Scientist: This site mixes greasy helical surface with arginines, so a binder has to cover hydrophobic side chains while accommodating positive charges beside them. The target is a ribbon-helix-helix domain-containing protein from Alphaproteobacteria, and the binder is a 124-residue nanobody.

The target sequence is: MPPAIRKCSVSIAGHATSISLEADFWLALKAIAARRGVSLNALIAGIDSRREGNLSSALRVFVLNDLQALLTAAGFSTDPSPSDLSPDPDPPASSPPG

The starting nanobody is: QVQLVESGGGLVQAGGSLTLSCVASGRPIWQYNIGWFRQAPGKEREFVAAIMAFSPNINYADSVKGRFTISRDDAKNTVYLQMNSLKPEETAVYYCAAITTADDPSRPENYYYWGQGTQVTVSS

Folding the sequences together gives this model.
């Protein structure tokens, strides 16, 4: 089943830009913006100004990278070394897949 | 995971200038809020400056405003701290640190990733 795609208009540098992403990526971007204390527009504009491909792809890759950084900050290694994990902290709550 | 390495420290006379570098590897530095902190012998880590990932906000400790400038070069994956008009009391180990949350950037306990530090010595 293909995931539902949502088209949203976002203001970047004073121009309305239409972006199509799967709904779960829109939810993830909103959650990331909230956690970072910035507007969704500011987050997307920052990613757009530094992208090396189309914007939708850059947004998906950013979501992946941010989740990896969050896991490392919570004490989970994204490196295969088994000795890096601490057993003491509770792991962060995981979101459902998507 | 992001790894941070500071460089550019050394011995300088009072009134002199140094530029510190914080080079990131493993992750793009532009995705992180980056703070500079310093720790003099026998003292706690003190906030110096921070540059935010997705906002034009730059924060300076009152003691360094007008003399220190924080900046970022995304192509070199580096954050800089330009320190001018240095005073002997600014002798310390300087650390860079990174976080991806909205937590107060002036508090060292909010930063999860830290470099090893670089020594700055300001002689009179």
């Amino acid at each position: 089943m293909p995931p539902a795609i949502r088209k949203c208009s976002v203001s970047i540098a004073g121009h309305a830009t239409s972006i199509s992403l799967e709904a779960d990526f829109w939810l993830a971007l909103k959650a990331i913006a909230a956690r970072r204390g910035v507007s969704l527009n500011a987050l997307i504009a920052g990613i757009d100004s530094r992208r090396e491909g189309n914007l939708s792809s850059a947004l998906r890759v950013f979501v992946l990278n941010d989740l990896q950084a969050l896991l490392t900050a919570a004490g989970f290694s994204t490196d295969p070394s088994p000795s890096d994990l601490s057993p003491d902290p509770d792991p962060p709550a995981s979101s459902p897949p998507g | 995971q992001v790894q941070l390495v500071e460089s550019g420290g050394g011995l300088v006379q009072a009134g002199g200038s140094l530029t510190l570098s914080c080079v990131a590897s493993g992750r793009p530095i532009w995705q992180y809020n980056i703070g500079w902190f310093r720790q003099a012998p026998g003292k706690e880590r003190e906030f110096v400056a921070a540059i935010m990932a997705f906002s034009p906000n730059i924060n300076y400790a009152d003691s360094v405003k007008g003399r220190f400038t924080i900046s970022r070069d995304d192509a070199k994956n580096t954050v800089y701290l330009q320190m001018n008009s240095l005073k002997p009391e600014e002798t310390a180990v300087y650390y860079c640190a990174a976080i991806t949350t909205a937590d107060d950037p002036s508090r060292p306990e909010n930063y999860y990733y830290w470099g090893q530090g670089t020594q700055v010595t300001v002689s009179s």

Colleague: Every structure and binding effect here is computed, not measured. Numbering runs sequentially along each chain rather than by an antibody scheme, and residues are the nanobody's unless assigned to the target. Each mutant is compared with the parent, the best design so far.

At the start, W30 in CDR1 and F54 in CDR2 cover a patch around target L43, I47 and F62. CDR3 lies along target R35 and R36 and the helix bearing target A69 and A73.

Scientist: Is Y112→F better, worse or the same as the parent for binding?

Colleague: About the same, by prediction. This CDR3 ring rests on target A73 with or without its hydroxyl, which seems to contribute little here. The parent stays.

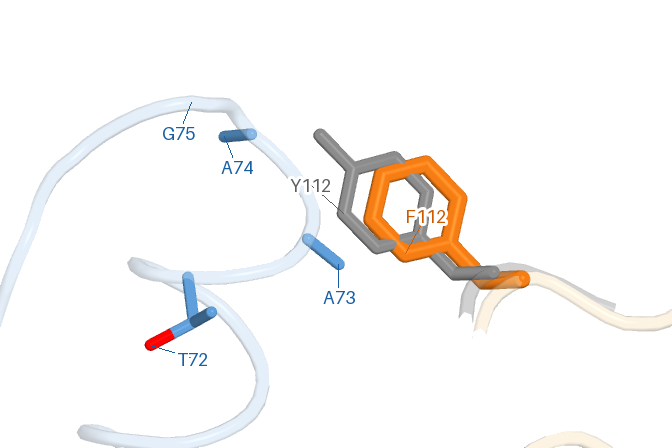
Y112→F near target T72 and A73, with the old side chain gray, the new one orange and target residues blue. The close-ups each come from a single predicted structure, whose polar contacts are dashed; the discussion ignores those that don't recur across predictions.

Scientist: Does Y32→T + Y112→F + Y113→R bind less or more avidly than the parent?

Colleague: Less avidly, the prediction says, and no reliable pose emerges. In the parent, Y32 in CDR1 grazes target A69, while Y113 in CDR3 hydrogen-bonds to that residue's backbone and leans on target T72. Losing two rings beside this helix may matter, but their effects aren't separated.

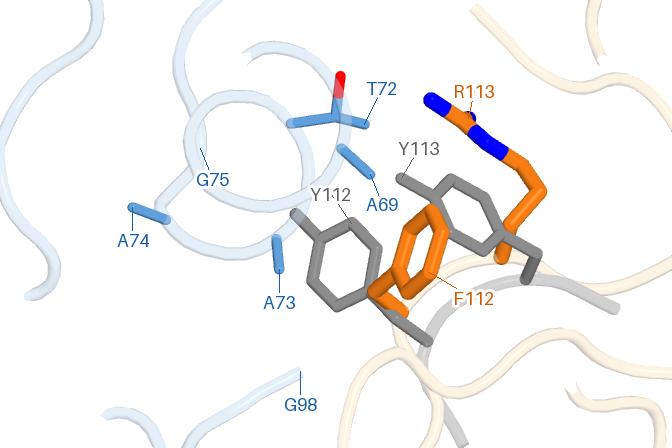
Y112→F and Y113→R near target A69, T72 and A73.

Scientist: Does W30→L + F54→Y + Y113→V weaken or strengthen binding?

Colleague: It greatly weakens predicted binding, leaving the pose uncertain. The parent's W30 covers target I47, R50 and F62, and F54 nestles among target R36, V38, L43, G46 and F62. The mutant shrinks two contacting aromatics and brings a hydroxyl to a largely nonpolar pocket. Any of these could hurt.

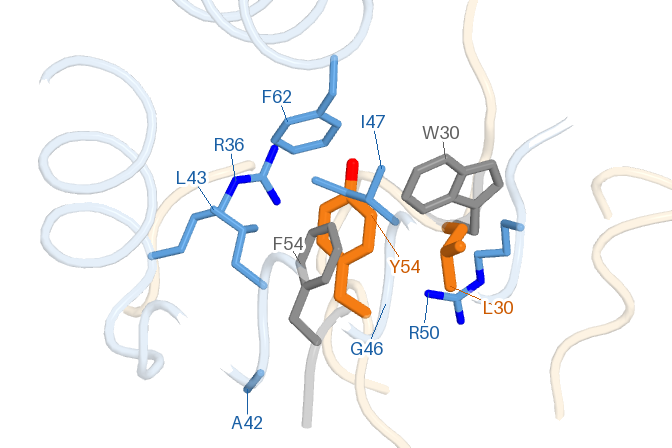
F54→Y and W30→L near target L43, I47, R50 and F62, with the mutant laid onto the parent's pose.

Scientist: Assume R27→A + T100→I + Y112→F is introduced. Is binding predicted to drop?

Colleague: No, it's predicted to rise, and this becomes the parent. In CDR3, T100 contacts only target R36, whereas I100 also reaches target A69 and L70 and makes a backbone hydrogen bond to target R35. Y32 now settles against target A69, and F112 stays on target A73. In CDR1, A27 gives up the arginine's hydrogen bond to target Q68. Isoleucine's extra hydrophobic contact is a plausible contributor, though the gain belongs to the combination.

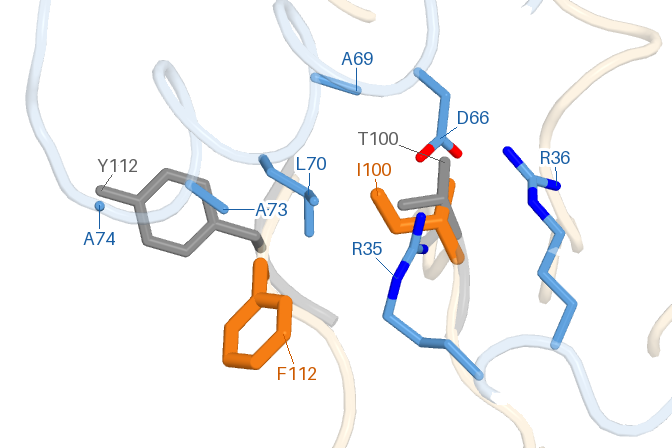
T100→I and Y112→F near target R35, R36, A69, L70 and A73.

Scientist: Does F54→W weaken binding?

Colleague: Yes, severely in the prediction, which gives no trustworthy pose. Phenylalanine fits against target V38, L43 and G46, and the larger indole probably exceeds that space. Being aromatic is apparently not enough.

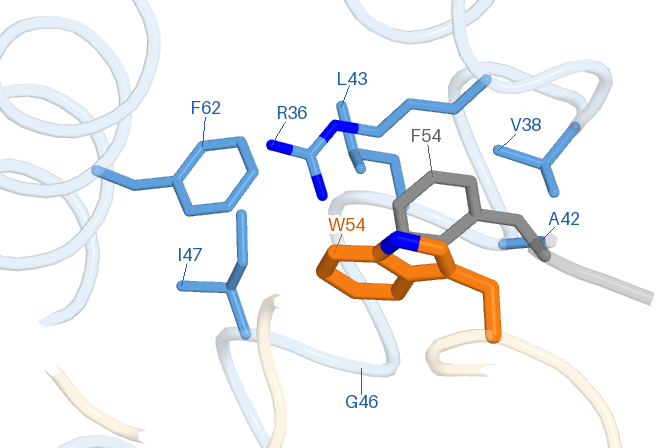
F54→W among target V38, L43, G46, I47 and F62.

Scientist: Should A53→E be avoided?

Colleague: Yes, predicted binding drops steeply, and the nanobody has no settled placement. A53 only brushes target R36 and R50. Glutamate might seem a natural partner for them, but its bulk or charge may disturb the seating of neighboring F54.

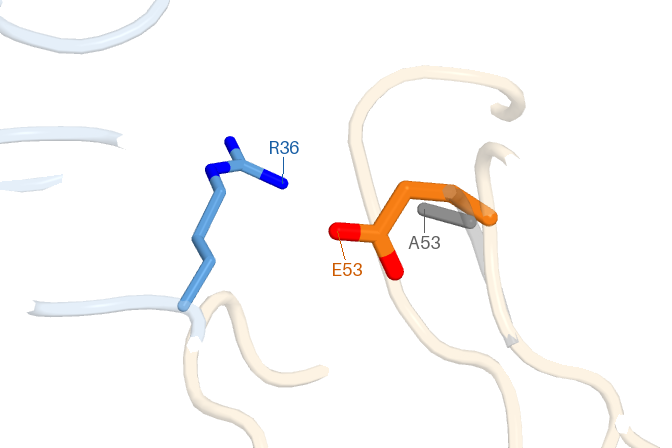
A53→E near target R36, with the mutant laid onto the parent's pose.

Scientist: Is W30→Y + I99→R better, worse or the same as the parent?

Colleague: Better, by prediction, so both changes carry forward. Y30 keeps tryptophan's contacts with target I47 and R50, and position 99 in CDR3 has no stable target contact before or after. Elsewhere, Q31 gains a hydrogen bond to target N65, framework D74 packs against target R50, and F112 reaches target A69. In exchange, Y32's packing and Y113's hydrogen bond at target A69 go, as does F54's contact with target R36. Neither change can take the credit alone.

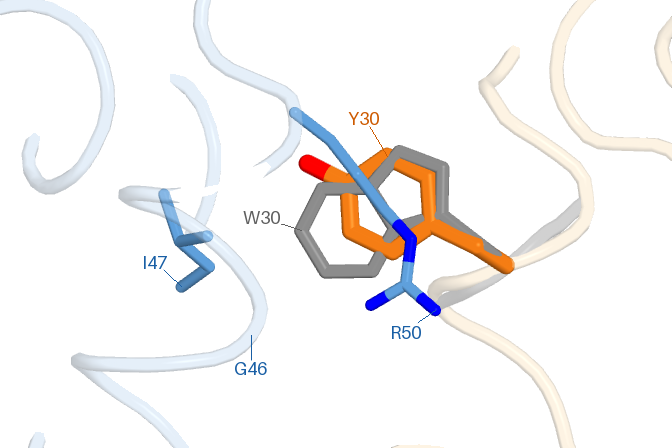
W30→Y near target G46, I47 and R50, with the old binder laid onto the new pose.

Scientist: Does I100→T + E109→S + F112→Y bind less or more avidly?

Colleague: Less avidly, as modelled. T100 keeps the backbone bond to target R35 but loses target A69 and L70, and Y112 holds only target A73. Position 109 makes no lasting contact either way. Y113 regains its helix contacts, but Y30 leaves target I47 and Q31 loses its bond to target N65. This fits a preference for hydrophobic CDR3 contacts without isolating one.

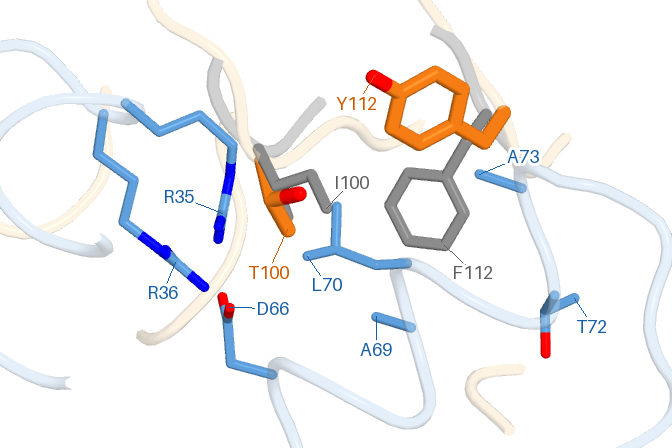
I100→T and F112→Y near target R36, A69, L70 and A73.

Scientist: Does F54→L + S55→G + F112→Y weaken or strengthen binding?

Colleague: It weakens computed binding sharply, with no dependable pose. The parent's F54 touches target V38, L43, G46, I47 and F62, a space leucine may fill poorly. Glycine could also loosen CDR2 where S55 skims target V38, and position 112 changes too, so the cause is uncertain.

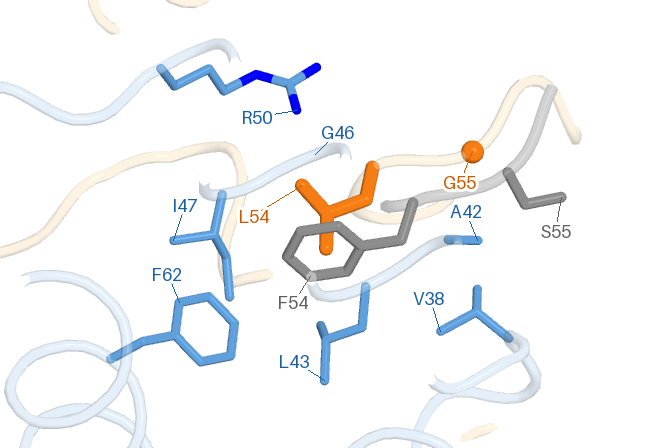
F54→L and S55→G near target V38, L43, I47 and F62.

Scientist: Suppose we introduce Y32→F. Is binding predicted to drop?

Colleague: Yes, and by a lot. Y32 lightly touches target R36, N65 and A69. Without the hydroxyl, the ring no longer reaches target N65, Q31 loses its hydrogen bond to that residue, and Q1 loses one to target T78. The hydroxyl may help organize this polar edge despite its slight direct contact.

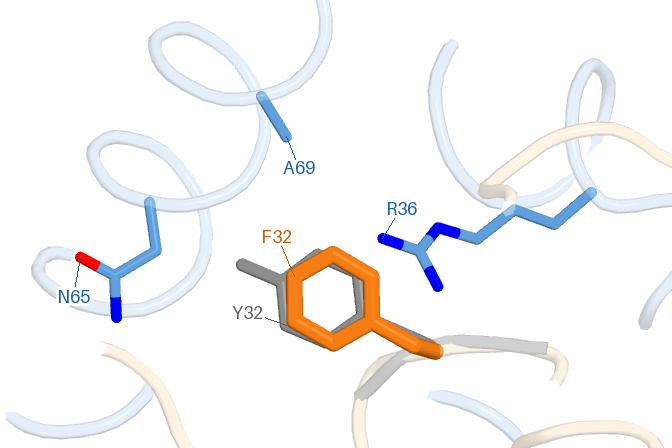
Y32→F near target R36, N65 and A69.

Scientist: Does Y30→R weaken binding?

Colleague: Yes, a large loss is predicted, and the complex has no convincing arrangement. Y30 lies against target I47 and R50. An aromatic face suits both a hydrocarbon and a flat guanidinium group, whereas arginine probably sacrifices that fit and repels target R50.

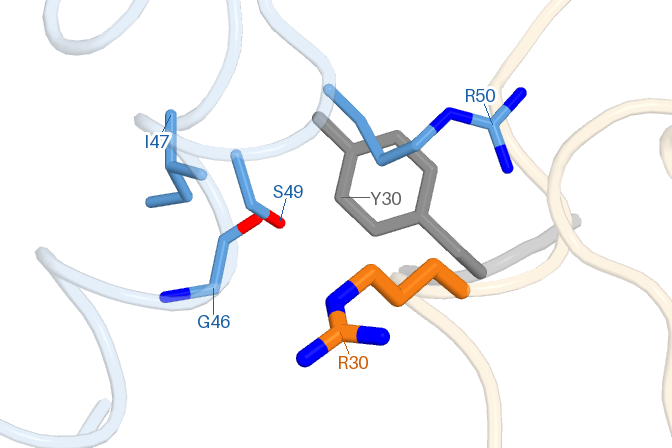
Y30→R near target G46, I47, S49 and R50.

Scientist: Should A102→D be avoided?

Colleague: Yes, expected binding falls a long way. This CDR3 position keeps its backbone-to-backbone hydrogen bond with target R35, and aspartate adds contact with target R36 and G37. But the pose shifts, and F112 loses target A69. A larger side chain may displace the loop, even when its charge looks complementary.

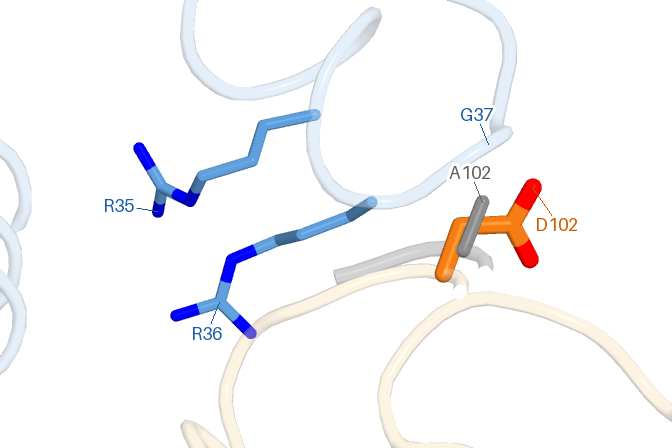
A102→D beside target R35, R36 and G37.

Scientist: Is P28→Y + A102→Q better, worse or the same?

Colleague: Far worse, by prediction. Q102 touches target R36 and trades the backbone pairing with target R35 for a hydrogen bond to the backbone of target A34. In CDR1, position 28 grazes target E52 instead of target N65, and Q31's bond to the latter disappears. Bulk at 102 is again suspect, though removing proline could also reshape CDR1.

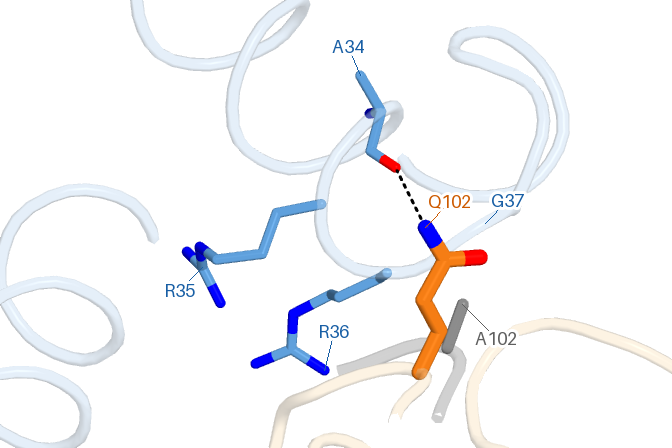
A102→Q beside target A34, R35, R36 and G37.

Scientist: Does Y30→V + Y113→F bind less or more avidly?

Colleague: Much less avidly, in the model. V30 keeps target R50 but misses target I47. F113 takes up target A69 and T72 while F112 loses both, so those contacts merely change hands. Q31 also loses its bond to target N65. Valine may be too short, although the two changes aren't separated.

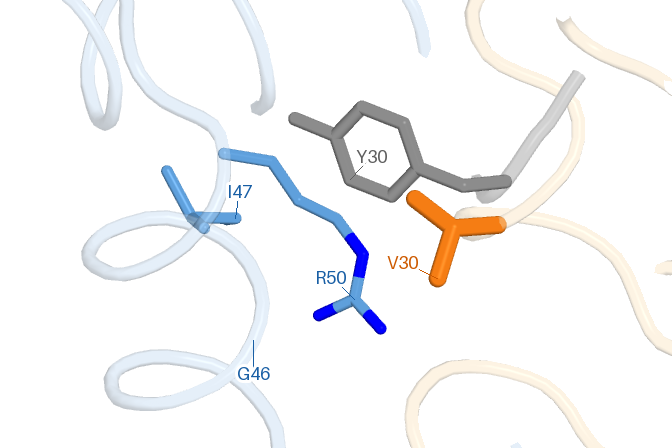
Y30→V near target G46, I47 and R50.

Scientist: Does F54→Y + I100→L + F112→Y weaken or strengthen binding?

Colleague: It weakens predicted binding greatly, and no clear pose remains. Two rings that sit on largely nonpolar surface gain hydroxyls, and the side chain against target A69 and L70 branches differently. Burying a hydroxyl at 54 is a reasonable suspect, given the other mutants there, but it isn't isolated.

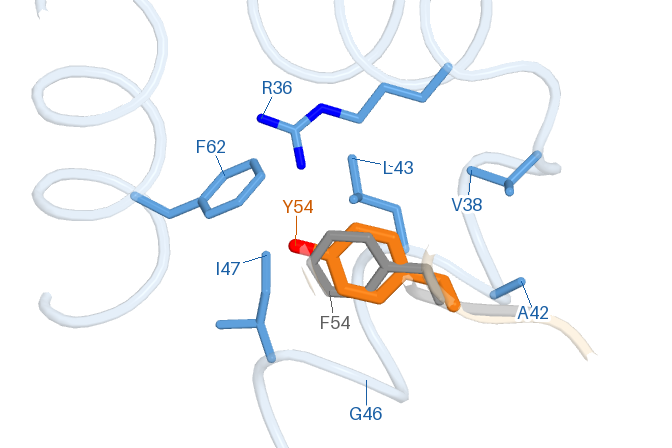
F54→Y among target V38, L43, G46, I47 and F62.

Scientist: Assume Y113→L is introduced. Is binding predicted to drop?

Colleague: No, it's predicted to rise, making this the parent. Neither the outgoing tyrosine nor leucine holds a steady target contact, and Q1's hydrogen bond to target T78 is lost. The contacts don't explain the gain.

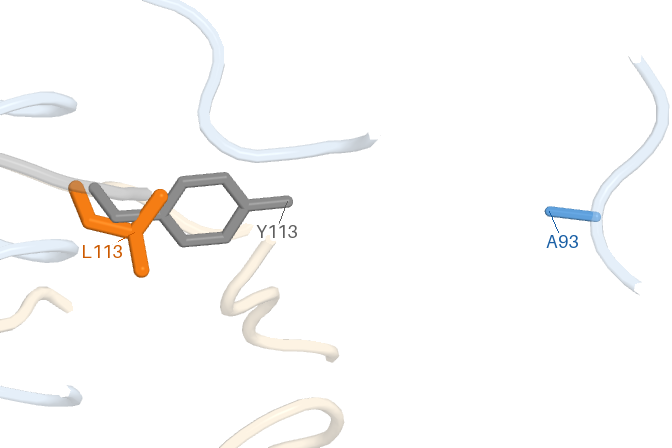
Y113→L with target A93.

Scientist: Does Y32→Q + A53→I + F112→L weaken binding?

Colleague: Yes, heavily by prediction, with no credible pose. It removes the ring near target N65, enlarges the residue skimming target V38, and replaces the ring covering target A69, T72 and A73. Lost packing or crowding beside F54 could be responsible.

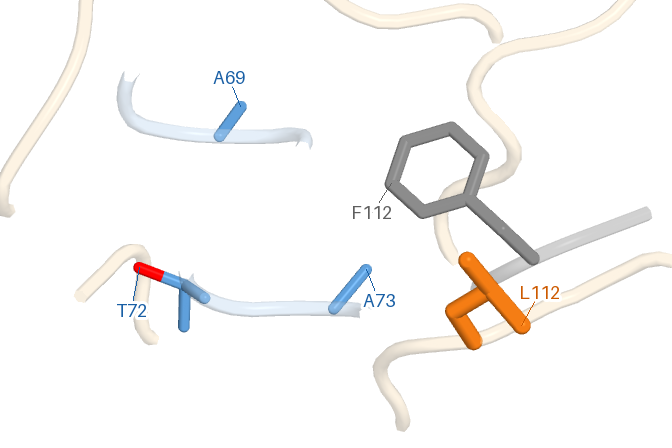
F112→L near target A69, T72 and A73.

Scientist: Which design comes out best overall?

Colleague: The one carrying R27→A + W30→Y + I99→R + T100→I + Y112→F + Y113→L. It is predicted to bind far better than the start, with a confidently modelled interface.

Its sequence is: QVQLVESGGGLVQAGGSLTLSCVASGAPIYQYNIGWFRQAPGKEREFVAAIMAFSPNINYADSVKGRFTISRDDAKNTVYLQMNSLKPEETAVYYCAARITADDPSRPENYFLWGQGTQVTVSS

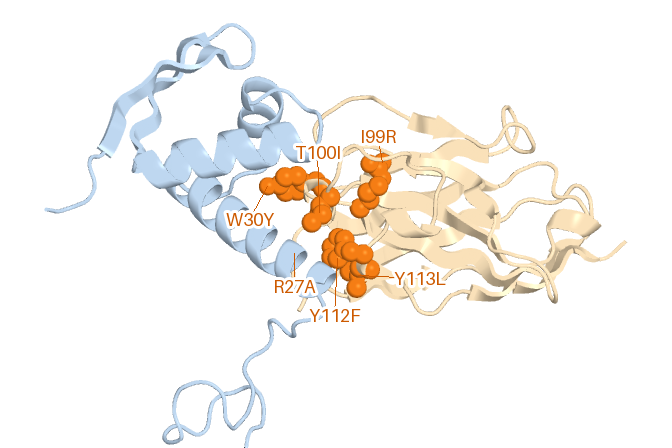
The final complex, with the target pale blue, the nanobody pale orange and side chains that differ from the start as orange spheres.

Scientist: So what does this target want from a binder?

Colleague: The predictions favor phenylalanine at 54, in the pocket formed by target V38, L43, G46, I47 and F62, and an aromatic at 30 against target I47 and R50. In CDR3, they favor isoleucine at 100 together with phenylalanine at 112 on the helix around target A69, and a small alanine at 102 pairing with the backbone of target R35. Leucine at 113 is preferred without an evident contact. Around these, the best design keeps Y32's hydroxyl, Q31's hydrogen bonds to target R36 and N65, and D74's salt bridge to target R50.

They disfavor replacing F54, putting arginine at 30, removing the hydroxyl at 32, and enlarging A53 or A102, even with acids that seem to match the target's arginines. At those two alanines, fit appears to count for more than opposite charge.